# Nanobody mutations against a carboxypeptidase regulatory-like domain

The target is a carboxypeptidase regulatory-like domain-containing protein from Betaproteobacteria.

Target sequence: MSRRRVLLQAALGAAMLCLAPKDAAQPFMGQTVPVQGQLVSRNQGPVPGLTVFLLHPMLGRSMPSITDQYGRFGWVAIPLRPEAYFLEIYWGPNLVYRQAVQVMQPLTIAPIFL

Starting nanobody, numbered sequentially along the chain: QVQLQESGGGLVQPGGSLRLSCAASGRTSNIYSTSWFRQAPGKEREFVAVALSYGGRTFYADSVQGRFTVSRDDAKNTVYLQMNSLKPEDTAVYYCAILKLTSSGRFRNYWGQGTQVTVSA

Backbone model:
């Protein structure tokens, strides 16, 4: 069953159906995508054991992702949102990096140099 | 300003052992990690091992896993690299480096001068 077939049948069957436009202001659809990235020191060494969050202004903070032996981090399910997330990196209580990122599709963040 | 001094390099036969030391002095607060790197002639500098300052975690390049061990003596502000089962391909200048959180809130790298390790018959 194709998505196009459903939409085309609805459009053909709905040629007389609903003439009222739908609200265009629906900001959240409930879908999620994977997000991943890597921390690298400026000397090209790994940066393991740092805590990475994605912070959304309305949804709040993601689960923590702890960088592995290669400095890699990630999440399997981050909500798709039109608003930017903030990628935040902590060493203990210290915020050591913050960057706005858009999550509109599966995302591999460019390497972050610390 | 933090300063790093490596020592313990030298000439050793294949299969031998050496222990390198990296002594930190000066401003040694807020060190996130201490790492060893090496650079062979004509090659890029490469990561060897790292010790995190908190939690005791250590990590190694695949080429040295099981042969090299990094350890710390916090009372002396010194990190060691114990190198066993040395091979000719381990021949390089070995550098100690730290990644330190500065008062500006940014990590910075600080390097030692390096110590030569030569493995040959």
């Amino acid at each position: 069953m194709s998505r196009r077939r459903v939409l085309l049948q609805a459009a053909l069957g709905a040629a007389m159906l609903c003439l009222a436009p739908k609200d265009a202001a629906q900001p959240f659809m409930g879908q999620t995508v994977p997000v991943q990235g890597q921390l690298v020191s400026r000397n090209q060494g790994p940066v393991p054991g740092l805590t990475v969050f994605l912070l959304h202004p309305m949804l709040g903070r993601s689960m923590p992702s702890i960088t592995d032996q290669y400095g890699r981090f990630g999440w399997v399910a981050i909500p798709l949102r039109p608003e930017a997330y903030f990628l935040e990196i902590y060493w203990g209580p210290n915020l050591v990096y913050r960057q706005a990122v858009q999550v509109m599709q599966p995302l591999t963040i460019a390497p972050i140099f610390l | 300003q933090v300063q790093l001094q490596e020592s313990g390099g030298g000439l050793v036969q294949p299969g031998g052992s050496l222990r390198l030391s990296c002594a930190a002095s000066g401003r040694t607060s807020n060190i996130y990690s201490t790492s060893w790197f090496r650079q062979a002639p004509g090659k890029e500098r490469e990561f060897v091992a790292v010790a995190l300052s908190y939690g005791g975690r250590t990590f190694y390049a695949d080429s040295v896993q099981g042969r090299f061990t990094v350890s710390r003596d916090d009372a002396k502000n010194t990190v060691y690299l114990q190198m066993n089962s040395l091979k000719p391909e381990d021949t390089a200048v070995y550098y100690c480096a730290i990644l330190k959180l500065t008062s500006s809130g940014r990590f910075r790298n600080y390097w030692g001068q390096g110590t030569q390790v030569t493995v040959s018959a």

All structures and binding effects here are computed predictions, and none comes from an experiment.

## CDR2 and CDR3 near target P48 and N43

Q: What does F59->Y do in the binder's CDR2?

A: It is predicted to be harmful. F59 rests against target P48 and Q69, whereas the tyrosine design has no reliable placement. The added hydroxyl may be hard to accommodate there.

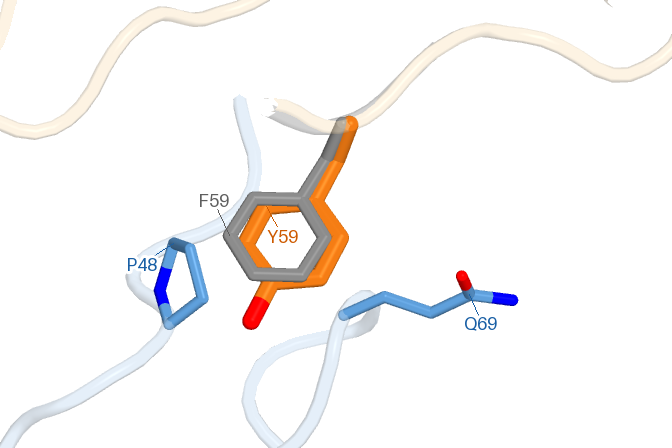
F59->Y overlaid on the earlier pose near target P48 and Q69, with the old side chain gray, the new one orange and target residues blue. Here and below, any dashes link polar atoms that lie close in one sampled model; a bond that most other predictions lack is treated as absent in the text.

Q: How does N30->G/K100->Q/N109->S fare?

A: Computed binding goes down sharply, and the pose becomes uncertain. In the starting binder, N30 grazes target W91, K100 has no lasting contact, and N109 hydrogen-bonds to target N43. Serine may be too short for that bond, but the mutations cannot be judged separately here.

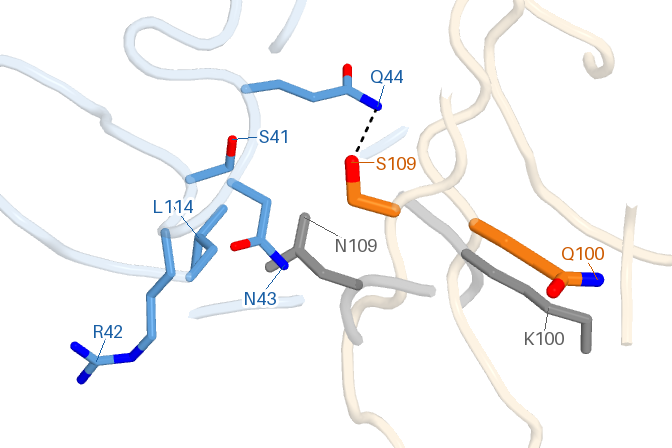
N109->S and K100->Q beside target R42, N43 and Q44.

Q: What about N109->A alone?

A: It is expected to hurt badly. Alanine lacks the amide that bonds to target N43, and no dependable pose remains, suggesting that this CDR3 contact anchors the starting design.

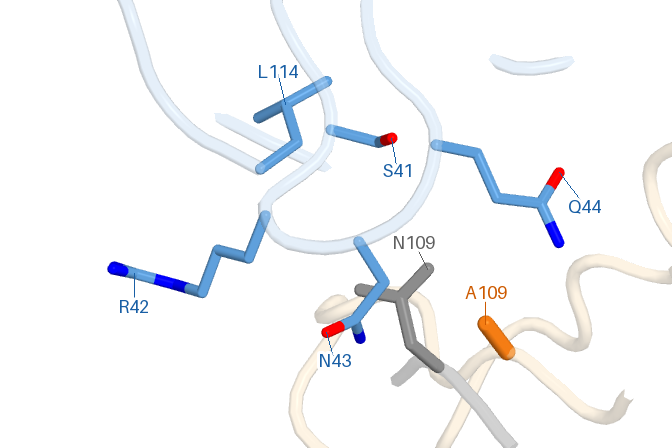
N109->A beside target R42, N43 and Q44.

Q: What happens with S29->F/N109->D?

A: This is a far poorer predicted binder, with no settled pose. Binder S29 has no regular target contact. Aspartate keeps the shape of N109 but cannot donate a side-chain hydrogen bond, which target N43 may need. The new phenylalanine could also contribute.

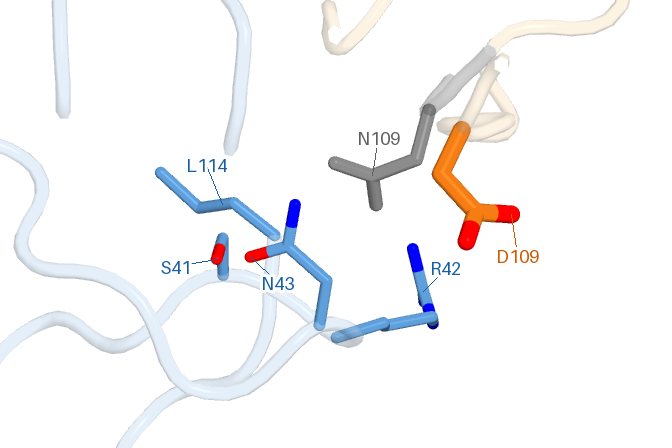
N109->D overlaid on the earlier pose near target R42 and N43.

Q: Where does L52->A/F59->W/G105->I lead?

A: The combination is predicted to be very damaging. It shrinks binder L52, which brushes target P48, enlarges the ring lying on target P48 and Q69, and adds bulk at G105, close to target L95 and V96. Any of these could explain why the binder cannot be placed reliably.

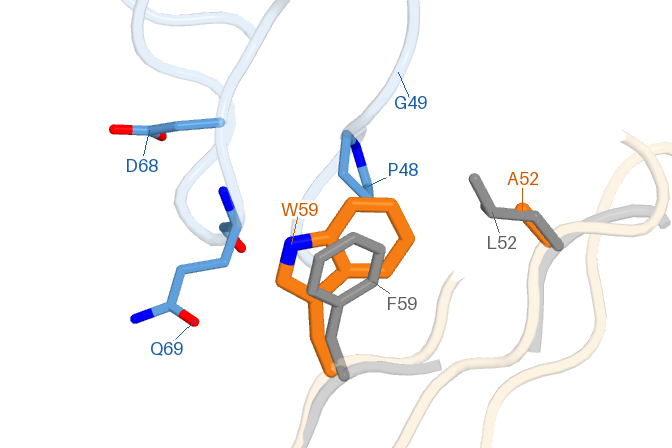
F59->W and L52->A overlaid on the earlier pose near target P48 and Q69.

Q: And G105->F/N109->K?

A: Computed binding falls steeply, leaving the pose in doubt. Lysine replaces the amide bonded to target N43 and puts a positive charge near target R42, while phenylalanine may crowd target L95 and V96. Neither effect is isolated.

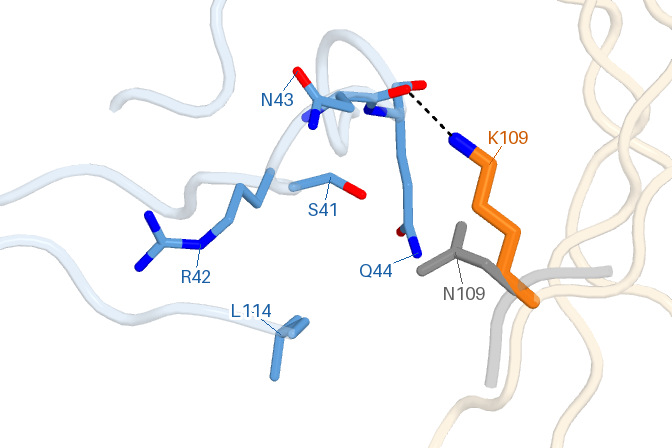
N109->K beside target R42, N43 and Q44.

## CDR1 and the patch around target W91

Q: What follows from Y32->W/L52->A/L101->F?

A: This design is expected to bind much less well and has no credible pose. Binder Y32 lies against target V47, L50 and W91 and hydrogen-bonds to the backbone of P48, while binder L101 meets target W91, N94 and V96. Larger rings may disrupt that fit, although trimming L52 could matter too.

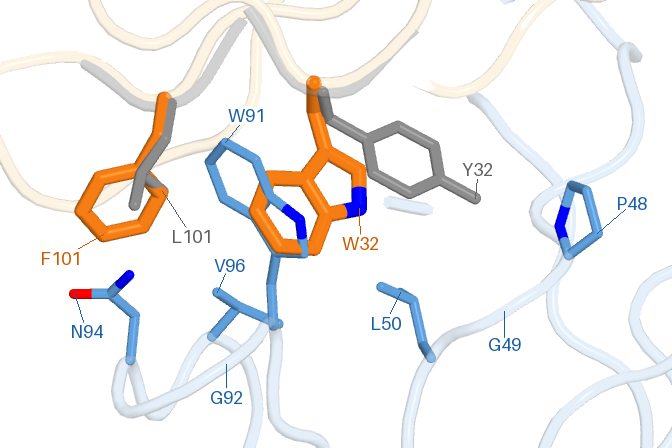
Y32->W and L101->F overlaid on the earlier pose near target P48, L50, W91 and V96.

Q: What is the effect of I31->V?

A: It is predicted to be strongly harmful, and the pose becomes unreliable. Binder I31 only skims target W91, so the contacts do not explain such a large effect.

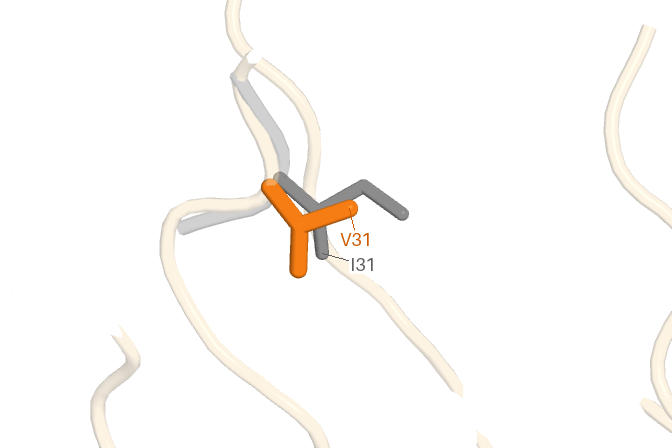
I31->V, with no target residue near enough to be drawn.

Q: How does N30->G do by itself?

A: Computed binding drops a long way, with no clear placement. Binder N30 makes only glancing contact with target W91, so glycine may act by loosening CDR1. This mutation could have been enough to spoil the earlier design containing it.

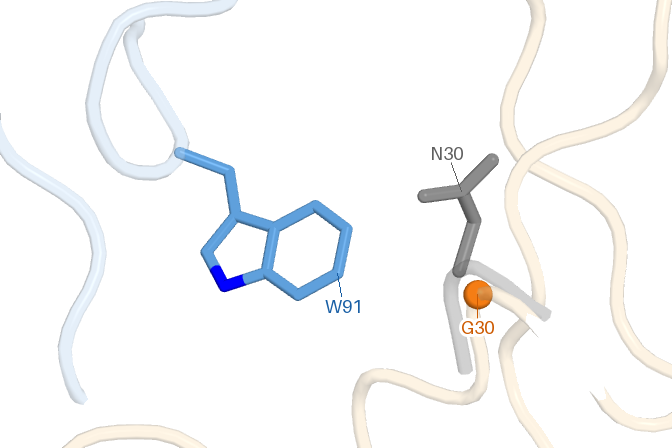
N30->G overlaid on the earlier pose near target W91.

Q: What about N30->R?

A: It is predicted to be helpful, and this becomes the best design so far. Arginine keeps the light contact with target W91 and also reaches N94. A long polar side chain may suit this edge, though such faint contacts explain little.

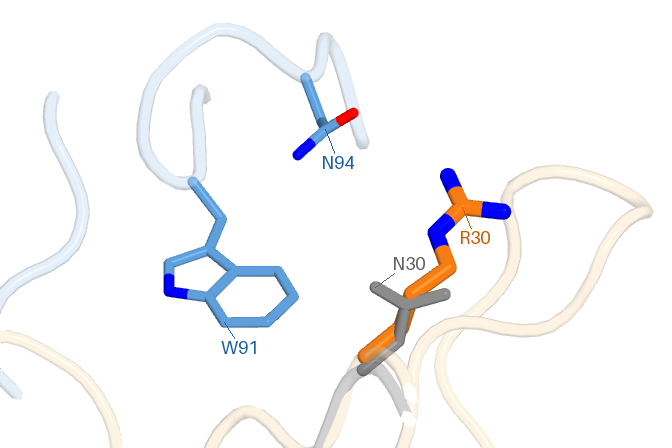
N30->R beside target W91 and N94.

## Contacts along target S41 to P48

Q: With R30 in place, what does F59->I do?

A: It gives a poorer predicted binder. Isoleucine keeps the contacts with target P48 and Q69 and adds P46, while binder F37 shifts from target G45 to Q44. Flat rings stack well on proline, and together with the tyrosine result this suggests a preference for a plain phenyl ring.

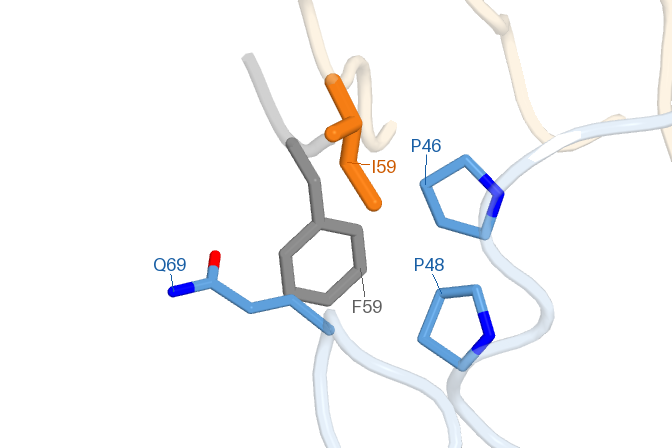
F59->I beside target P46, P48 and Q69.

Q: How does L99->R/L101->F turn out?

A: The pair is expected to hurt severely and yields no trustworthy pose. In the best design so far, L99 just reaches target S41, while L101 fits against target W91, N94 and V96. Both designs containing F101 fare badly, hinting at crowding, but arginine could share the blame.

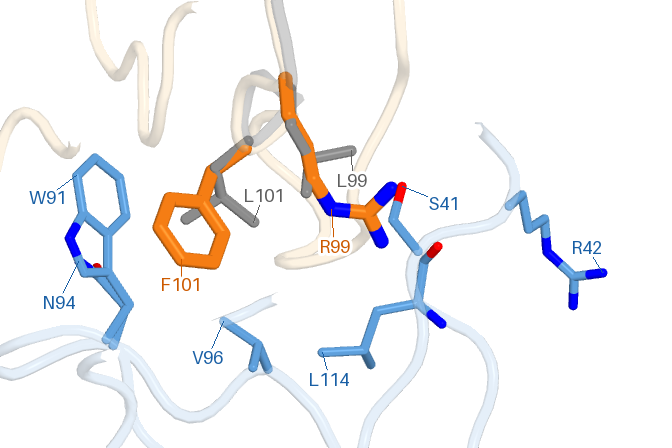
L99->R and L101->F overlaid on the earlier pose near target S41, W91 and V96.

Q: What comes of N109->Y?

A: It is predicted to be highly damaging, and the placement is uncertain. A bulky phenol probably cannot reproduce the compact amide's hydrogen bond and fit against target N43.

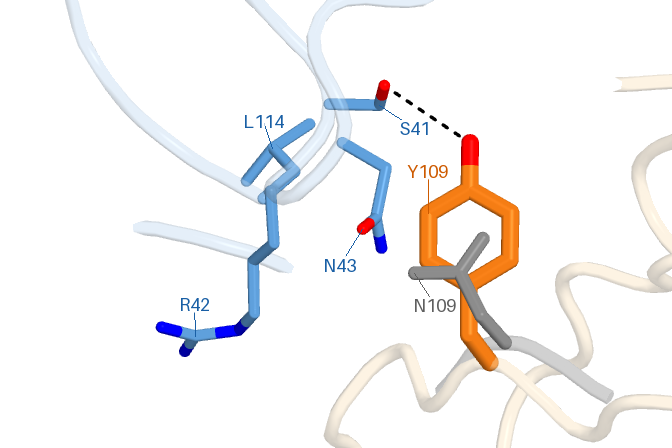
N109->Y beside target S41, R42 and N43.

Q: What happens with I31->V/L99->R/N109->G?

A: Computed binding goes up, and all three mutations carry forward. Binder R99 lies along target Q44 and hydrogen-bonds to the backbone of L114. G109 gives up the bond to target N43 and only brushes Q44, while V31 grazes target W91 as isoleucine does. Binder framework residues F37 and W111 now meet target Q44. F37 leaves target N43, and binder F107 leaves target L114.

Glycine may make room for arginine to supply a different anchor, which would explain why N109 is dispensable here. No mutation can take the credit alone, and the contacts do not show why V31 is now tolerated.

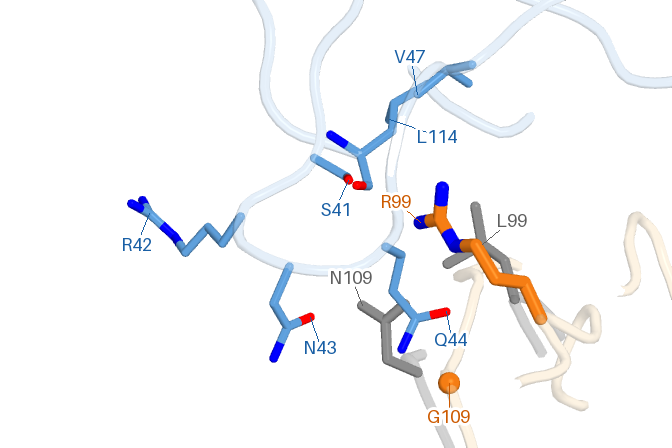
L99->R and N109->G beside target N43, Q44 and L114.

## The rim near target N94 and L95

Q: What does G55->D/G105->N do to the best design so far?

A: The pair is predicted to be advantageous, and both mutations are kept. Binder N105 hydrogen-bonds to the backbone of target L95, which glycine only grazes, and binder F107 trades target W91 for L114. A small amide may suit this exposed strand better than the greasy isoleucine and phenylalanine in earlier combinations. Binder position 55 has no steady contact before or after, so the new bond is the likelier cause, though it is not isolated.

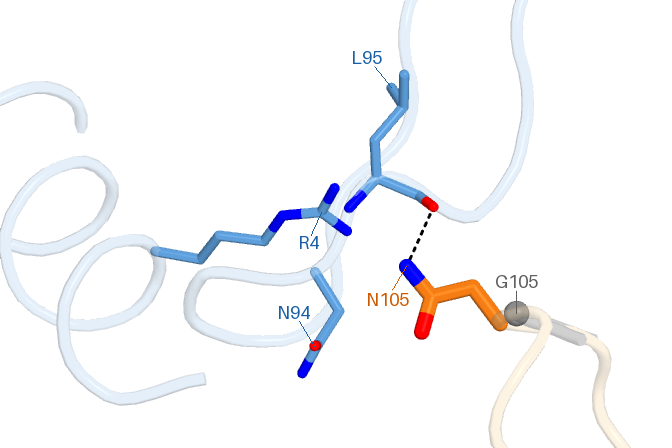
G105->N near target N94 and L95, with the old binder overlaid on the new pose.

Q: How does T28->I/R30->G/G56->D compare?

A: It is expected to hurt. In the best design so far, R30 hydrogen-bonds to target N94, whereas glycine only skims W91. Binder F107 also slips from target L114 back to W91. Positions 28 and 56 stay clear of steady contact, so losing arginine is a plausible, unproven cause.

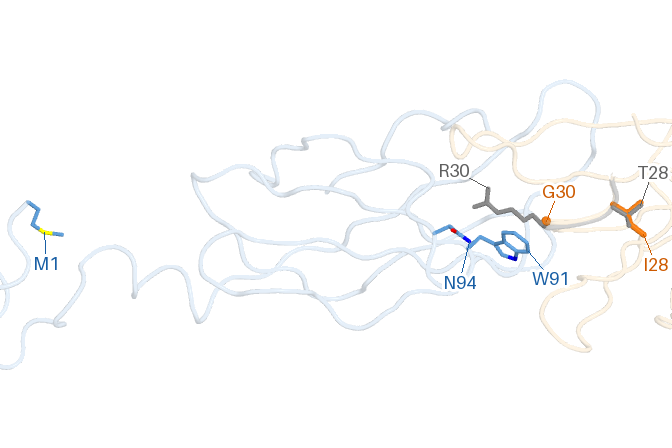
R30->G and T28->I near target W91 and N94.

## The whole interface

The best design overall carries N30->R/I31->V/G55->D/L99->R/G105->N/N109->G. It is a far better predicted binder than the start, with a confidently modelled interface.

Final sequence: QVQLQESGGGLVQPGGSLRLSCAASGRTSRVYSTSWFRQAPGKEREFVAVALSYDGRTFYADSVQGRFTVSRDDAKNTVYLQMNSLKPEDTAVYYCAIRKLTSSNRFRGYWGQGTQVTVSA

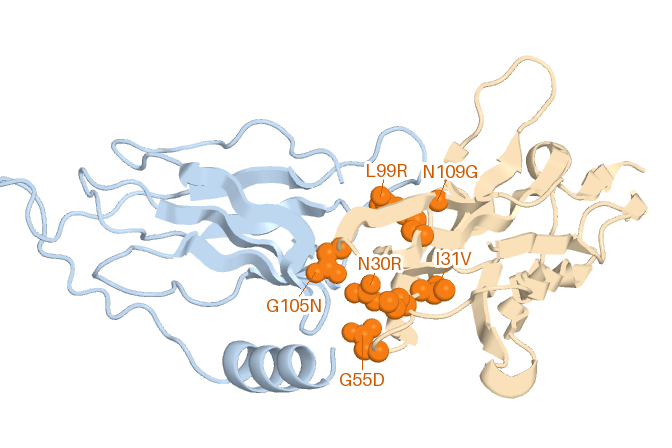
The final complex, with the target pale blue, the binder pale orange and side chains that differ from the start shown as orange spheres.

For this target, the predictions favor a hydrophobic center ringed by hydrogen bonds. Binder Y32, L101 and F107 together cover target V47, L50, W91, V96 and L114. Binder F47, L52 and F59 cover target P46 and P48, with phenylalanine preferred at 59, and binder F37 and W111 rest on target Q44.

At the rim, they favor polar side chains of suitable reach: arginine at binder position 30 for target N94, asparagine at 105 for the backbone of target L95, and arginine at 99, accompanied by G109 and V31, for target Q44 and the backbone of L114.

They disfavor glycine at binder position 30, I31->V alone, and replacing N109 without another anchor. Larger rings at 32, 59 and 101 and greasy bulk at 105 also look unfavorable, although much of that evidence comes from combined mutations.